Student: The target is an RH1 domain-containing protein from Ditrysia, possibly just one domain of it: MPNFDDEVTVVDVYDLASDIGKECEIIIEKYGPEAVTALLPKVINALEFLENLAVRNEKENQALHELTAKISQLENDKIEKAEYRQRFEKEIEAIEEQWRTESADLVTAVARLQDENKRLRRTVNSPGDGSSAPPSPAREHDQEVLSRLSSTAEKQRATLRHQESQLQEKQQHIDSVSSP
The starting design is a 76-residue minibinder: MEIEELLELLSSSGSSIARAFFRAAVRSGNAEYIEVFLRIVAENKNDPSYDLLYAALKEARIRVEERREERRRRRR
How does it sit?

Tutor: Its second and third helices lie against a helical surface of the target. Binder I17 and F21 meet a hydrophobic patch around target I44 and L47, while binder Y33 rests near target C24 and I28. All structures and outcomes here are computed predictions, untested by experiment.

Student: What does the binder substitution V36D do?

Tutor: It ranks worse. The valine on helix 3 touches target P33 and V36, and with aspartate the binder has no reliable placement. Burying a charge against these nonpolar groups is probably costly.

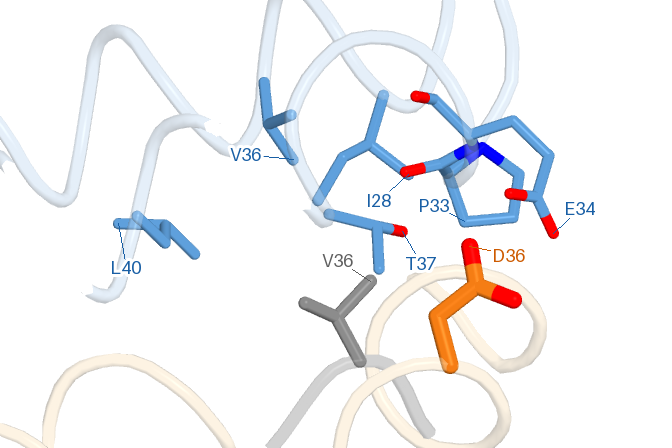
V36D is overlaid on the earlier pose near target P33, V36 and L40, with the old side chain gray, the new one orange and target residues blue. Each close-up shows one of several predicted models, with close polar atoms joined by dashes; the discussion ignores those that don't recur across predictions.

Student: What about S15L, S16R and Y33A together?

Tutor: That candidate is predicted to bind worse, and its position is uncertain. In the baseline, the best design so far, binder S15, S16 and Y33 hydrogen-bond to target E48, Y14 and the G21 backbone, respectively. All those hydroxyls go, along with the ring, so no single substitution can be blamed.

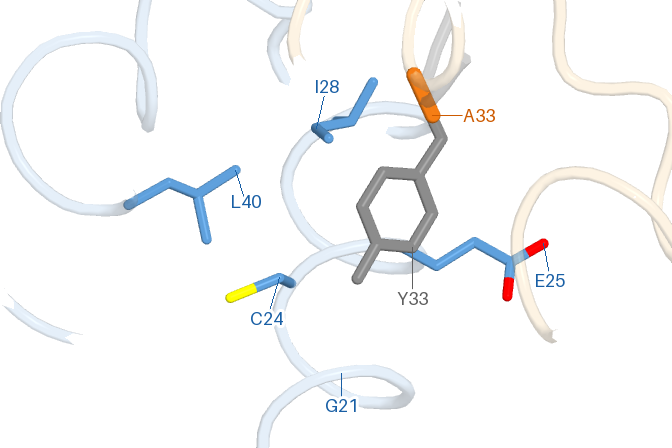
Y33A is shown with target G21, C24, E25 and I28.

Student: And N30Y, in the loop before helix 3?

Tutor: A predicted loss. The asparagine only grazes target E25, I28 and E29, yet tyrosine leaves the binding mode unresolved. Such light contacts don't explain the result.

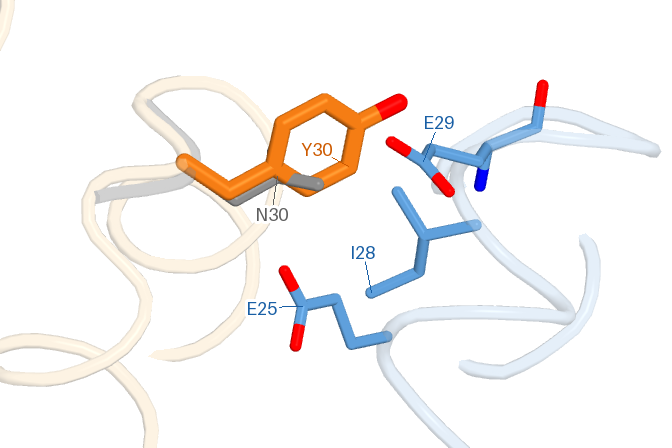
N30Y is overlaid on the earlier pose beside target E25, I28 and E29.

Student: Suppose we combine A20W, N30K and V36L.

Tutor: The combination ranks worse, with no dependable docking. Binder A20 originally just brushes target A17. Tryptophan might crowd that spot, but the loop change or leucine's different shape beside target P33 could also be responsible.

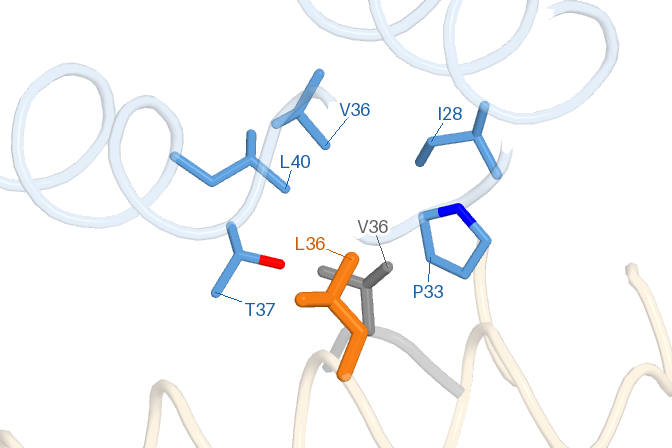
V36L appears among target I28, P33, V36 and L40.

Student: How does Y33F fare?

Tutor: It ranks about the same. Phenylalanine gives up the hydrogen bond to the target G21 backbone but still lies against G21, C24, E25 and I28. Elsewhere, binder F37 loses touch with target I44. The ring seems to matter more than its hydroxyl.

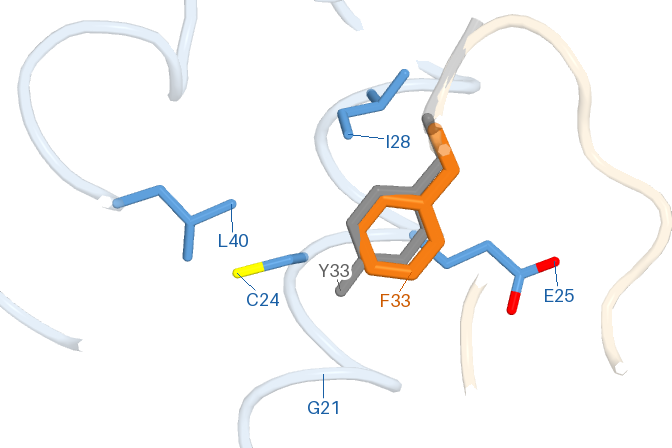
Y33F is drawn with target G21, C24, E25 and I28.

Student: What happens with A18E on helix 2?

Tutor: It is predicted to bind better and becomes the baseline. The alanine hardly reaches target I44 and E48, while the glutamate sits near E48, where like charges should repel. Binder E32 gains contact with target P33, and binder Y33 stops resting on target G21 but keeps its hydrogen bond. These shifts don't clearly account for the gain.

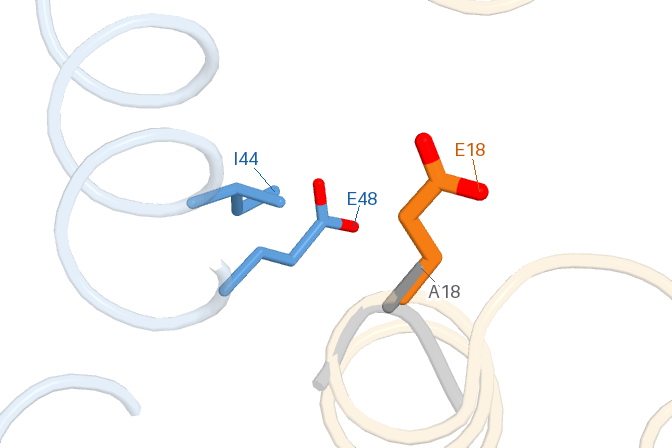
A18E is shown beside target I44 and E48.

Student: With E18 in place, what about Y33R?

Tutor: It is predicted to bind far more weakly, without a settled position. A flexible, charged arginine is probably a poor replacement for the flat ring against target C24, E25 and I28, even with an acidic neighbor available.

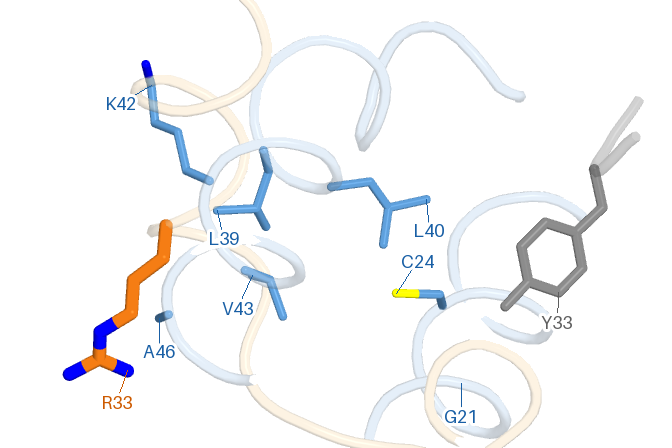
Y33R is overlaid on the earlier pose, with target G21, C24, L40 and V43 drawn.

Student: And V36Y?

Tutor: A large predicted loss. The baseline valine touches target P33, whereas the tyrosine candidate cannot be placed with any certainty. Together with the aspartate result, this suggests a site suited to a compact, nonpolar side chain.

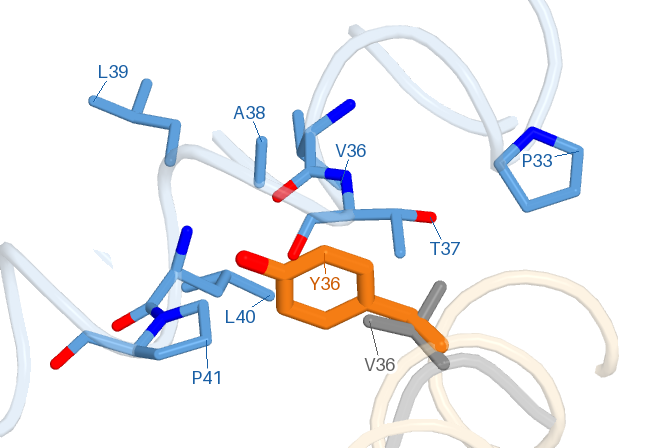
V36Y is overlaid on the earlier pose near target P33, V36, T37 and L40.

Student: What does E32I do on the same helix?

Tutor: It ranks far worse. The glutamate lies against target P33, and with isoleucine no trustworthy arrangement emerges. That contact alone doesn't explain the drop, though a branched, nonpolar residue may suit the interface's edge poorly.

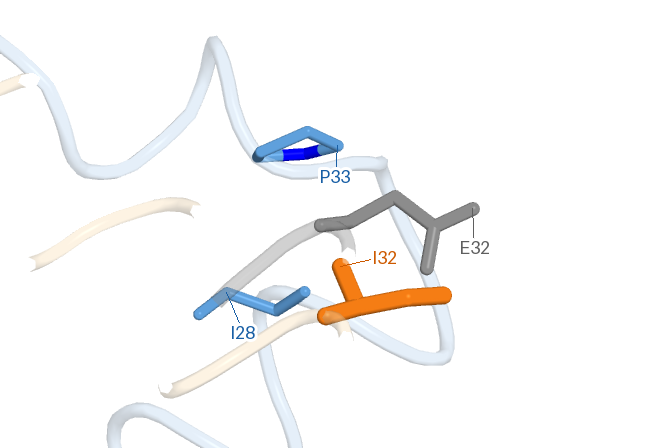
E32I appears with target I28 and P33.

Student: How about F21Y?

Tutor: Predicted binding is essentially unchanged. Phenylalanine nestles among target A17, I20, G21, L40, I44 and L47. Tyrosine adds a hydrogen bond to the A17 backbone but loses I20 and L40. Binder V36 gains target I28, while binder S28, Y33 and F37 lose target E25, C24 and I44, respectively. The gains and losses may cancel, and F21 stays.

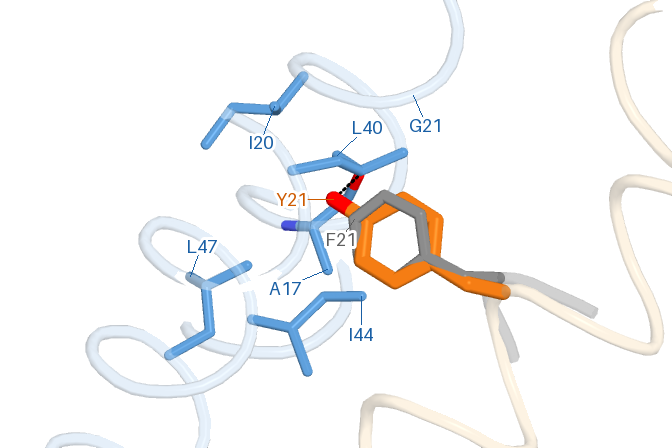
F21Y is shown among target A17, I20, G21, L40, I44 and L47.

Student: And F21D?

Tutor: It is predicted to weaken binding greatly, leaving the binder's location in doubt. Aspartate likely fails to fill the hydrophobic space that either ring occupies, and brings a charge into it.

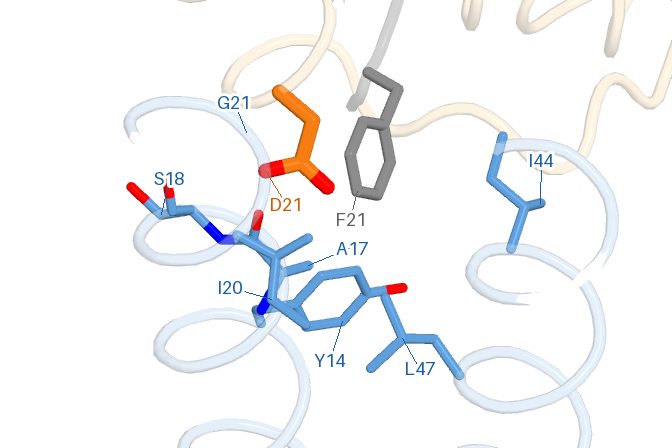
F21D is overlaid on the earlier pose near target A17, I20, I44 and L47.

Student: What if S16E, Y33H and R39W come together?

Tutor: The candidate ranks far worse and has no clear binding mode. It alters the serine touching target Y14, puts a smaller, more polar ring at position 33, and removes binder R39's salt bridge to target E34. Their separate effects are unknown.

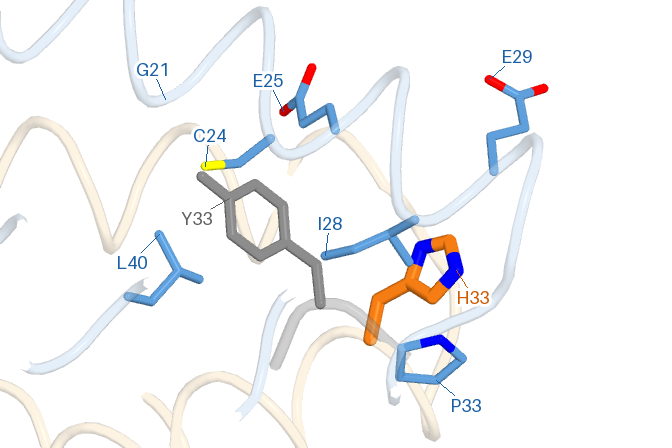
Y33H is drawn with target G21, C24, E25 and I28.

Student: What does A20I do?

Tutor: It is predicted to strengthen binding and is carried forward. The baseline alanine has no lasting contact, but isoleucine reaches target Y14, A17 and S18, plausibly burying more surface beside binder F21. Tryptophan here was part of a worse-ranking combination, so extra bulk may have limits.

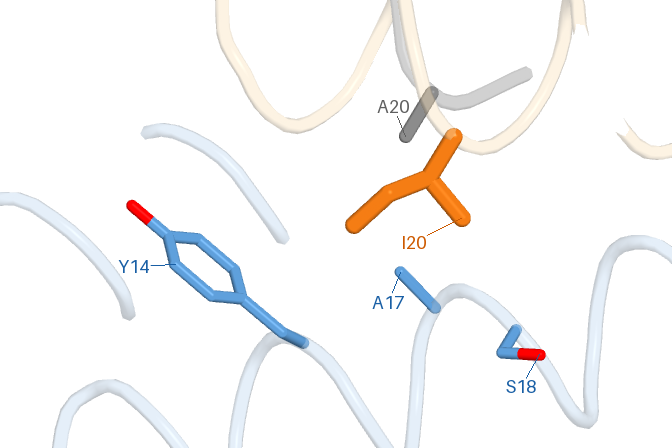
A20I is shown against target Y14, A17 and S18.

Student: What about adding A24I, G29E and V64A?

Tutor: A predicted gain, and all three join the baseline. Binder A24 touches only target G21, while isoleucine also reaches S18 and K22. Binder positions 29, in a loop, and 64, on helix 4, make no persistent contact before or after. Added coverage from I24 is a plausible cause, but no candidate isolates it.

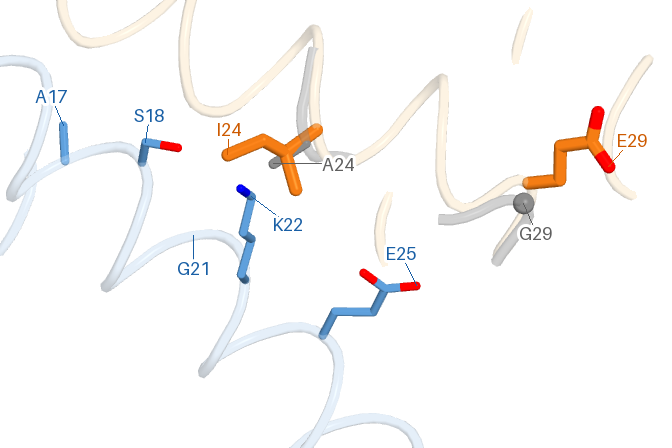
A24I and G29E are shown with target S18, G21, K22 and E25.

Student: And S16R, V36I and R71E?

Tutor: Together they rank level with the baseline, which stays. Arginine keeps the serine's contact with target Y14, and isoleucine adds target L40 to P33. Binder F37 regains target I44, while position 71 on helix 4 stays off the interface. The extra contacts bring no net benefit, though individual effects could offset each other.

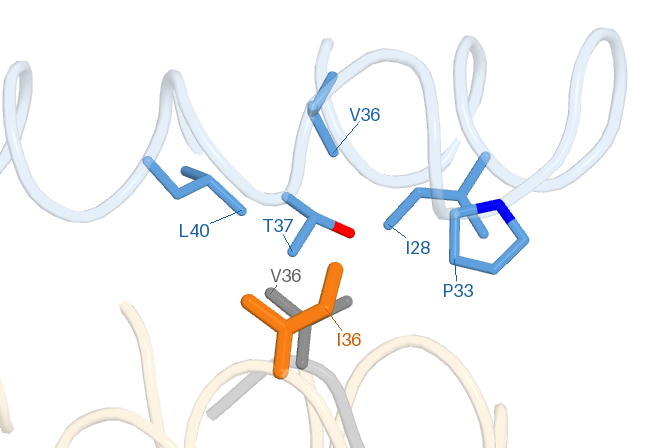
V36I appears near target P33, V36 and L40.

Student: Which design is best overall?

Tutor: The one carrying A18E, A20I, A24I, G29E and V64A. It ranks far better than the start, and its interface is predicted with confidence: MEIEELLELLSSSGSSIERIFFRIAVRSENAEYIEVFLRIVAENKNDPSYDLLYAALKEARIRAEERREERRRRRR

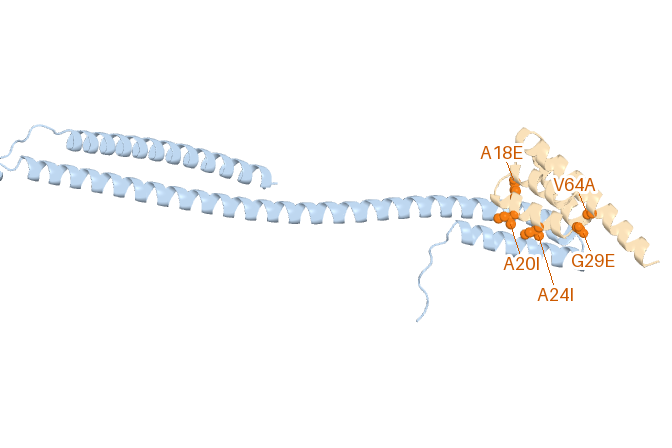
The final complex shows the target in pale blue, the binder in pale orange and side chains differing from the start as orange spheres.

Student: So what does this target want from a binder?

Tutor: The predictions favor a hydrophobic helix 2, with binder I17 and an aromatic residue at 21 covering the patch around target I44 and L47. They favor isoleucine at binder 20, and possibly 24, extending across target Y14 to K22. On helix 3, they favor tyrosine or phenylalanine at 33 and a compact nonpolar residue at 36, with binder F37 and I40 meeting target L40 and P41.

Around that core, glutamate is preferred at binder 18 and 32, for unclear reasons. The best design also keeps binder S15's hydrogen bond to target E48 and R39's salt bridge to target E34, though neither is examined alone. The predictions disfavor aspartate at binder 21 or 36, arginine at 33, isoleucine at 32 and tyrosine at 30 or 36.